User: A tryptophan on a helix of the target, an NRDE family protein from Silvanigrellaceae, stands out at the site where this 77-residue minibinder sits.

Target: MCTLFLIINYMKNIPVILISNRDEVKKRRSSPLQGWNQNFNYYGNSIIAPRDEEQKGTWFACENHYMGKWAILTNIRDPLSIKNGVKSRGEIILNYLNSSLSAKEYLKILNEISPEYNLFNIIFSDSSSIYYFHSKDGEFKILHHYGAHEKKIYGLSNGKIDSNWPKVTFTKNIFDSFLSPSSEKSADFYWNFFKKQMTNPNKYPMSTLPNTGVPAEWEMVLSSLFIQGEKYGTRSTLFFGIEANKSRFLYEQNYSIKSEVDNEKKIVLKYHEIA

Starting binder: RVTIEFDDLSDVDPSEVFELAMVAIDILENRSRIGDDAKIRMRPYDEDGARYLEVTVTITDPDGDTTINTIRQELPQ

Folding the sequences together gives this model.
């Protein structure tokens, strides 16, 4: 499972922000955020991603290049639609980043290939725009055109984007109230704020929860931003930012099997003009 | 083909049920292949004075060969 927020034009110095939690079975092996081997077909662009070591894919990746592609994926919670023997959704992001296709062109591919996977949401970006695709309905949206000034927060968990899930709605309101375009605080300052919000273990009343087809008690367990089960829980928080100067950064906090703070990764991709 | 069979779990803590179900789904994702049939069954039972919650993931390939993965945990008294 995953919960994410895409925050656009709330801060002048960091016009695009992505904050996400990854929830997973604690025994499922993964590697923290890192540069992957050079496997792109042109220009030597590498990818930066955490890795699912069980299926060799990922749930987030970006190119090591200004205006390069990036993508993030969440599962759709729909137990009646579970398929076995299908391809791993973790390859979808890699296939996009390895291709020469724009986000608009890849949208056509997603419509064709989505039946080969269990249900997913994907937010994916090229040099022009940020797109959203919902595989259950084949629905898409353009979330942002780079350079546009519209201020927006999107929230997404394991349903449709901006569904009225309490953890999504309440957290969007907190971010809307705290973040200001006039603020020019550092990425580290915002990282501490975001980690505090994304490590909130509070559950919501059962009457406010979605009905995705799982038992109502499961909706309550899944209602927290930060899940602290014995076998299942939040494994990492990711903060991805695109700065006004075109530099990018990726911060990742990993959590132990006891749901305690573990290693932290910080990667900065500075924009340089060609010498 | 996935079949899910939960016995009566009304007297079991929902967080215990949820966690084993997530483990079962993880096994299904990692072990099943195209053409397999899969069954997830969860049941409580008593053994040697303790109560357990058990999940089994049974994967049957097209040739009829079956793999069974079993996870259980002891429930608090």
């Amino acid at each position: 499972m995953c919960t994410l927020f895409l925050i656009i034009n709330y801060m002048k110095n960091i016009p695009v922000i992505l904050i996400s939690n990854r929830d997973e079975v604690k025994k499922r092996r993964s590697s923290p955020l890192q540069g992957w081997n050079q496997n792109f077909n042109y220009y030597g662009n590498s990818i930066i991603a955490p890795r699912d070591e069980e299926q060799k894919g990922t749930w987030f990746a970006c190119e090591n290049h200004y205006m390069g592609k990036w993508a993030i994926l969440t599962n759709i919670r729909d137990p009646l639609s579970i398929k076995n023997g299908v391809k791993s959704r973790g390859e979808i992001i890699l296939n996009y980043l390895n291709s020469s296709l724009s986000a608009k062109e890849y949208l056509k591919i997603l419509n064709e290939i989505s039946p080969e996977y269990n249900l997913f949401n994907i937010i994916f970006s090229d040099s022009s725009s940020i797109y959203y695709f919902h595989s259950k309905d084949g629905e898409f949206k353009i979330l942002h055109h780079y350079g546009a000034h519209e201020k927006k927060i999107y929230g997404l968990s394991n349903g449709k984007i901006d569904s009225n899930w309490p953890k999504v709605t309440f957290t969007k309101n907190i971010f809307d109230s705290f973040l200001s375009p006039s603020s020019e605080k550092s990425a580290d300052f915002y990282w501490n704020f975001f980690k505090k919000q994304m490590t909130n273990p509070n559950k919501y009343p059962m009457s406010t929860l979605p009905n995705t087809g799982v038992p109502a008690e499961w909706e309550m367990v899944l209602s927290s931003l930060f899940i602290q089960g014995e076998k299942y829980g939040t494994r990492s928080t990711l903060f991805f930012g695109i700065e006004a100067n075109k530099s990018r950064f990726l911060y990742e906090q990993n959590y132990s099997i006891k749901s305690e703070v573990d290693n932290e990764k910080k990667i900065v991709l500075k924009y340089h003009e060609i010498a | 083909r996935v079949t899910i069979e939960f016995d009566d779990l009304s007297d079991v803590d929902p967080s215990e049920v949820f966690e084993l179900a997530m483990v079962a789904i993880d096994i299904l994702e990692n072990r099943s292949r195209i053409g397999d049939d899969a069954k997830i069954r969860m049941r409580p039972y008593d053994e040697d004075g303790a109560r357990y919650l058990e999940v089994t993931v049974t994967i049957t390939d097209p040739d009829g060969d079956t793999t069974i993965n079993t996870i259980r945990q002891e429930l608090p008294q």

How do they meet?

Model: That tryptophan is the target's W218, which forms a hydrophobic patch with V221, L222 and Y232. The binder's helix lies across it and continues toward polar target residues, including R28, Q55 and N84. All structures and outcomes here are computed predictions, with no experiment behind them. Each trial makes substitutions in the template, the best binder so far.

User: What does F6T do?

Model: The modelled interaction is essentially unchanged. F6, on the binder's first strand, rests against the target's W218, while the smaller threonine makes no lasting contact. That aromatic contact seems dispensable.

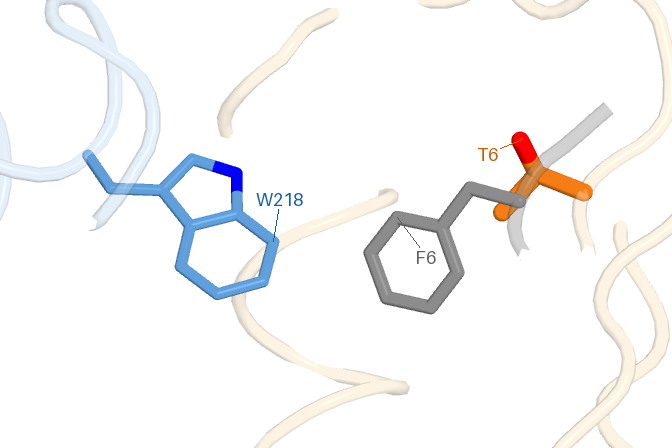
F6T beside the target's W218, with the old side chain gray, the new one orange and target residues blue. Here and below, any dashes link polar atoms that lie close in one sampled model; some don't hold up in repeat predictions, and the text doesn't count them.

User: And F6L/L20R/R33M?

Model: A large predicted loss, with no reliable placement of the binder. In the template, F6 meets the target's W218, helix residue L20 lies against K231, and loop residue R33 grazes G85. Arginine may be repelled by that lysine, but the trial cannot separate the substitutions.

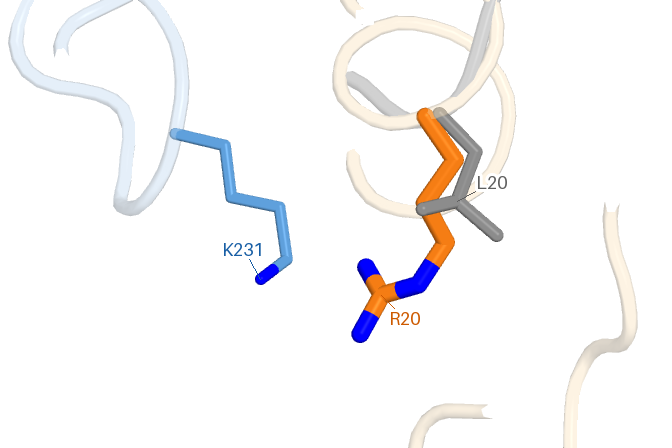
L20R near the target's K231.

User: What about V17S?

Model: The modelled interaction gets much stronger, and this becomes the template. Valine on the binder's helix simply leans on the target's W218. Serine keeps that contact and adds a hydrogen bond, plausibly because a small hydroxyl can pair with tryptophan's ring NH. Elsewhere, the binder's V2 gains contact with the target's I82 and K83.

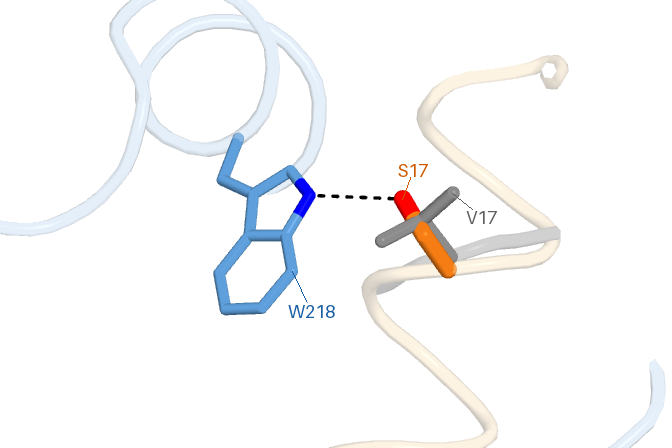
V17S beside the target's W218.

User: How does D26Y/N30D fare?

Model: No real change is predicted. On the helix, tyrosine gives up D26's salt bridge to the target's R28, but lies against V25, R28 and E54 and hydrogen-bonds to E54. Aspartate loses N30's hydrogen bond to Q55 and brings negative charge near E54. These effects may cancel.

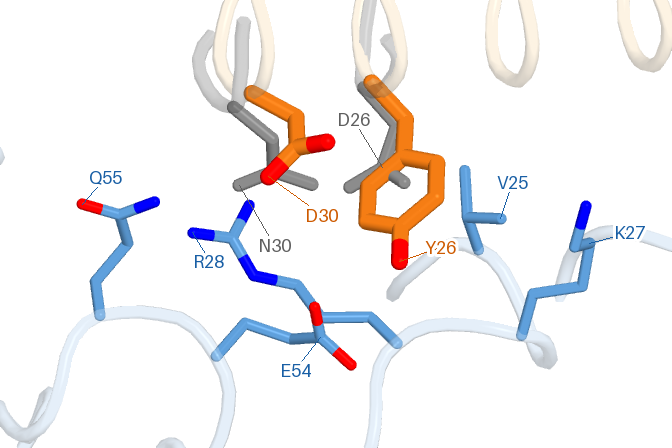
D26Y/N30D with the target's V25, K27, R28, E54 and Q55.

User: What happens with R1L/D36L/D37E?

Model: The modelled interaction gets much weaker. All sit near the target's N84. Loop position 36 keeps its backbone hydrogen bond to it, position 1 makes one too, and strand position 37 still only brushes it. The contacts do not explain the loss.

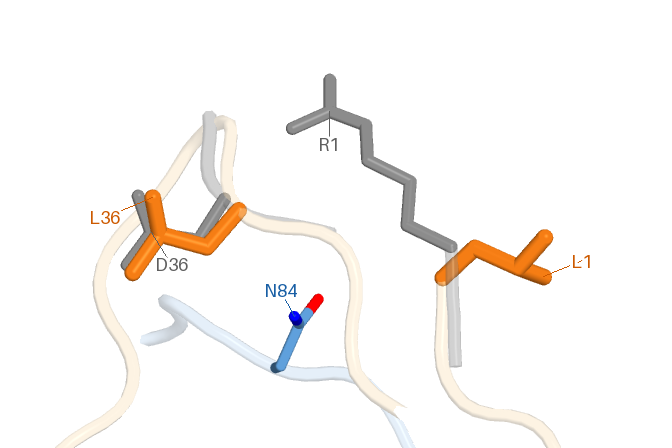
D36L and R1L around the target's N84.

User: And F18E/L28R?

Model: This is a large predicted loss, leaving the binder's position uncertain. Both are helix residues: F18 covers the target's W218, V221, L222 and Y232, while L28 touches N84. Burying glutamate in that hydrophobic patch is probably costly, though L28R may contribute.

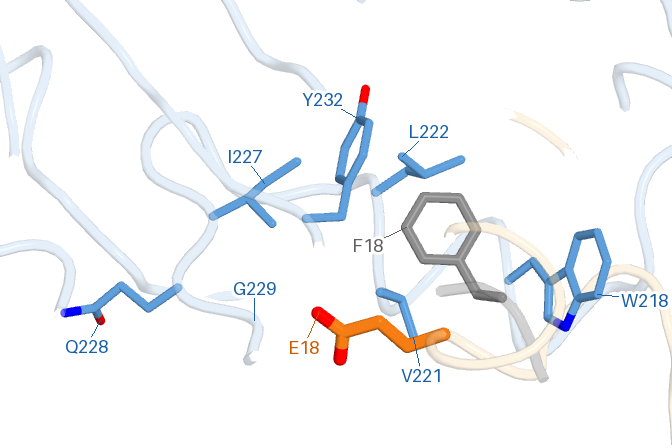
F18E, laid onto the earlier design's pose, with the target's W218, V221, L222, I227, Q228, G229 and Y232.

User: What about F18L/Q73I?

Model: It brings a predicted gain, and both substitutions enter the template. Leucine still meets the target's W218, V221 and L222 but not Y232, and the binder's M22 now reaches L222. On the last strand, isoleucine drops Q73's hydrogen bond to K231. The smaller leucine may let the helix settle better, but neither substitution is tested alone.

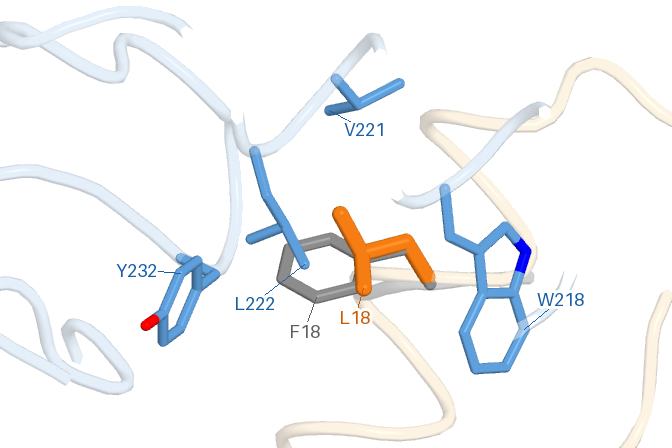
F18L among the target's W218, V221, L222 and Y232.

User: How about I25P/S32D?

Model: The modelled interaction weakens sharply, and no dependable complex emerges. In the template, I25 rests on the target's I82, while loop residue S32 touches N84 and hydrogen-bonds to the G85 backbone. Proline could distort the helix, and aspartate lacks serine's hydroxyl donor. Either could be responsible.

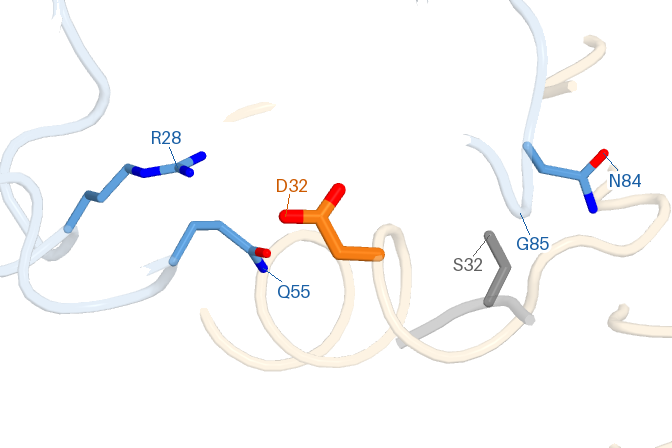
S32D, laid onto the earlier design's pose, with the target's R28, Q55, N84 and G85.

User: What does R1E/N30T change?

Model: The modelled interaction holds about level. Position 1 bonds to the target's N84 through its backbone, which probably explains why reversing its charge is tolerated. Threonine lies against Q55 without N30's hydrogen bond, while the binder's E29 gains a backbone bond to Q55.

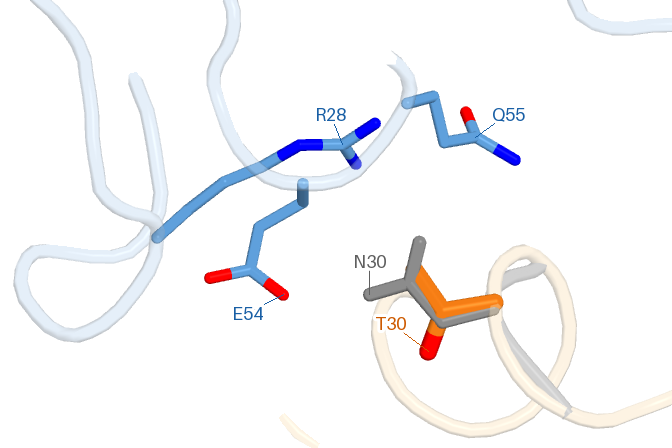
N30T with the target's R28, E54 and Q55.

User: And V2L/L18R?

Model: The predicted loss is large, with no trustworthy binding arrangement. V2, on the first strand, touches the target's I82, K83 and N84, and L18 sits on the hydrophobic patch. Like glutamate, arginine puts charge there, a likely cause, although it too comes with another substitution.

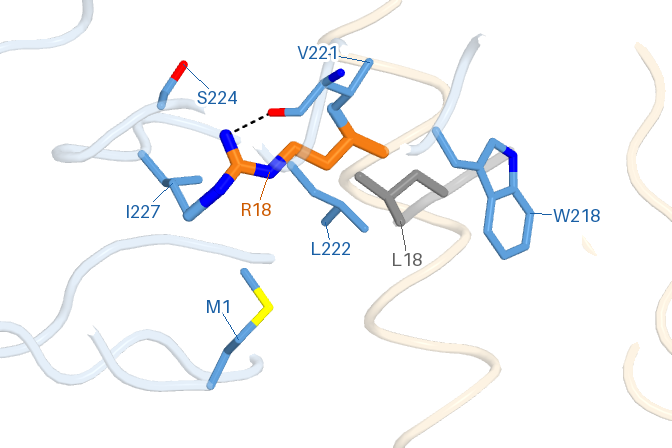
L18R with the target's M1, W218, V221, L222, S224 and I227.

User: What about N30L/I71D?

Model: The modelled interaction gets stronger, making this the template. Leucine replaces N30's hydrogen bond to the target's Q55 with close contact against E54 and Q55. On the last strand, I71 has no persistent partner, whereas aspartate forms salt bridges with K27 and K231. The neighboring binder residue R72 also gains a backbone hydrogen bond to K231. Charge pairing is a plausible contributor, but the credit cannot be divided.

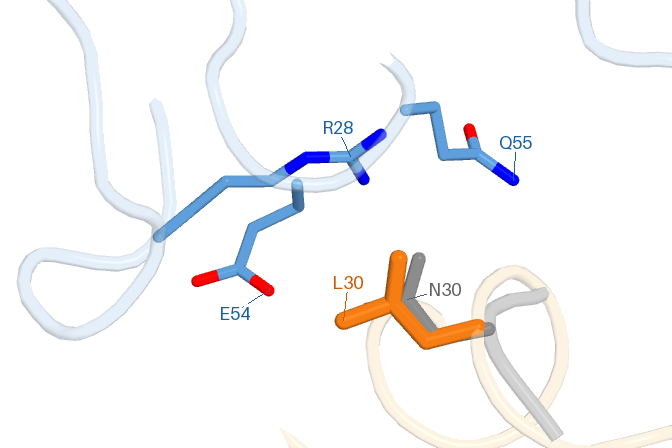
N30L with the target's R28, E54 and Q55.

User: What does S32T do?

Model: It is predicted to be neutral. Threonine keeps the loop's hydrogen bond to the backbone of the target's G85 and adds contact with N84. The shared hydroxyl may matter more than the extra methyl group.

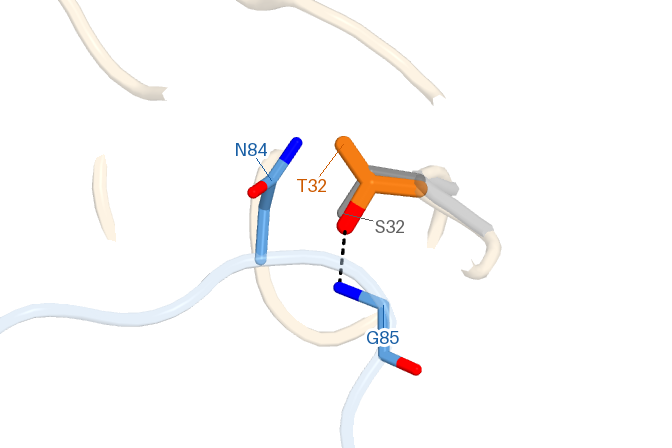
S32T beside the target's N84 and G85.

User: And E19Q/S32T?

Model: The modelled interaction stays much the same. Threonine behaves as before. On the helix, glutamine preserves E19's contacts with the target's G229, K231 and Y232, and its hydrogen bonds to the backbone from E230 to Y232. Hydrogen bonding there apparently needs no negative charge.

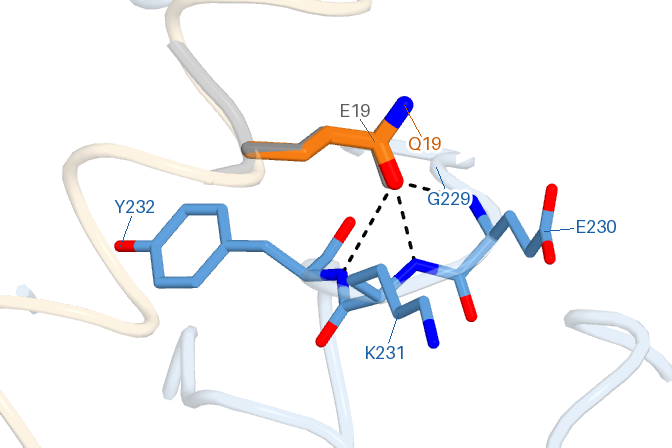
E19Q with the target's G229, E230, K231 and Y232.

User: How does R72E/I73Q fare?

Model: It gives a large predicted loss. Position 72 loses its backbone hydrogen bond to the target's K231, and position 73 goes from resting on E230 to skimming K231. The binder's D71 also loses its salt bridge to K27. The strand may shift, through either substitution or both.

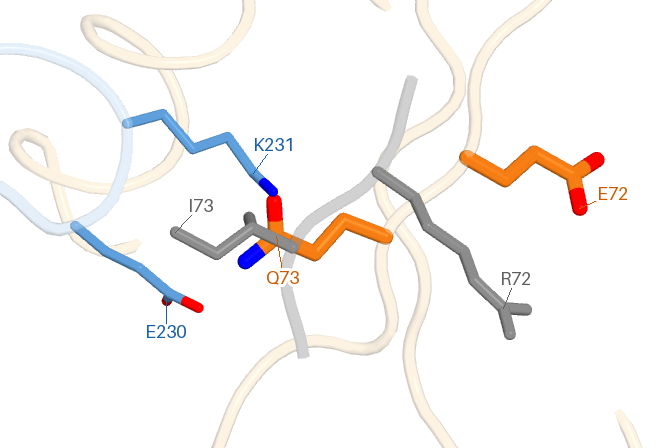
R72E/I73Q near the target's E230 and K231.

User: What about R1G/S32T/I34P?

Model: A gain is predicted, and all three join the template. Position 1 still only grazes the target's N84, threonine adds its N84 contact, and proline touches G85 as isoleucine does. S32T alone is neutral, pointing to the others or the combination. Proline might stiffen the loop, but the contacts leave the cause open.

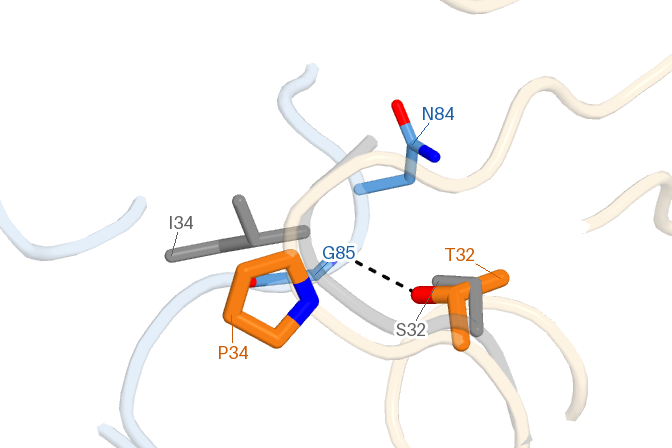
S32T and I34P with the target's N84 and G85.

User: And I4Y/T56I?

Model: The modelled interaction is about as strong as before. Neither original strand residue has a steady partner. Tyrosine reaches the backbone of the target's P79 with a hydrogen bond, while position 56 stays out of contact. The binder's V2 loses contact with N84, perhaps offsetting the new bond.

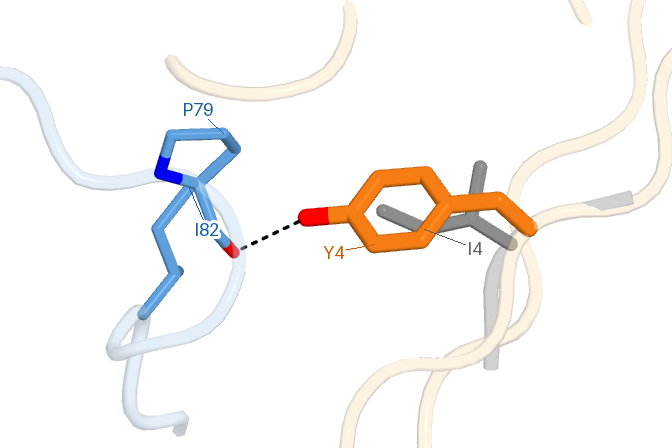
I4Y with the target's P79 and I82.

User: What happens with V23F/P34Q?

Model: The modelled interaction gets weaker. Helix residue V23 fits against the target's V25, and loop residue P34 against G85, but their replacements hardly reach those partners. Phenylalanine may fit poorly, or glutamine may loosen the loop.

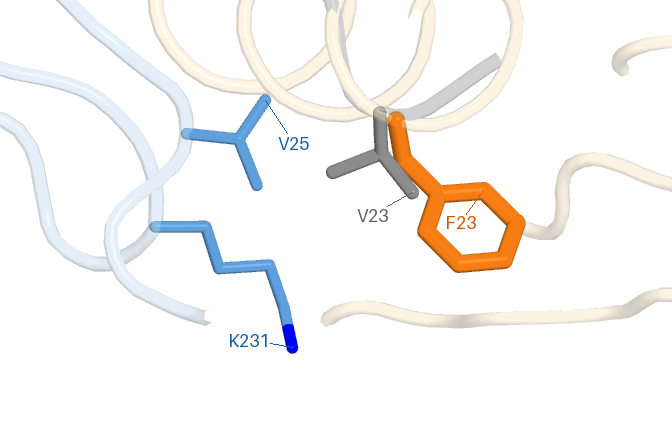
V23F with the target's V25 and K231.

User: Which design is best overall?

Model: The template carrying R1G/V17S/F18L/N30L/S32T/I34P/I71D/Q73I. It shows a large predicted gain over the start, with a confidently modelled interface.

Final binder: GVTIEFDDLSDVDPSESLELAMVAIDILELRTRPGDDAKIRMRPYDEDGARYLEVTVTITDPDGDTTINTDRIELPQ

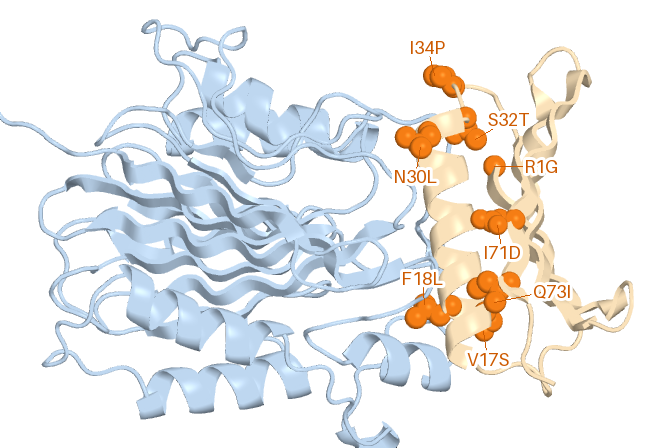
The final complex, with the target pale blue, the binder pale orange and side chains that differ from the start as orange spheres.

User: What does this target want from a binder?

Model: The predictions favor a helix over the target's W218, V221 and L222, with a hydrophobic side chain such as leucine at binder position 18 and methionine at 22. Serine at 17, hydrogen-bonding to W218, is the clearest individual gain. Glutamate or glutamine at 19 suits the target's backbone around K231.

Around that core, the favored design pairs binder D26 with the target's R28, E29 with R28 and R89, and D71 with K27 and K231. It also has leucine at 30 against E54 and Q55, and a loop facing G85 with a small hydroxyl residue at 32 and proline at 34.

The predictions argue against charge at binder position 18, proline within the helix, arginine at 20, a bulky ring at 23 and disturbing positions 72 and 73. Each warning comes from combined substitutions, so it remains an inference.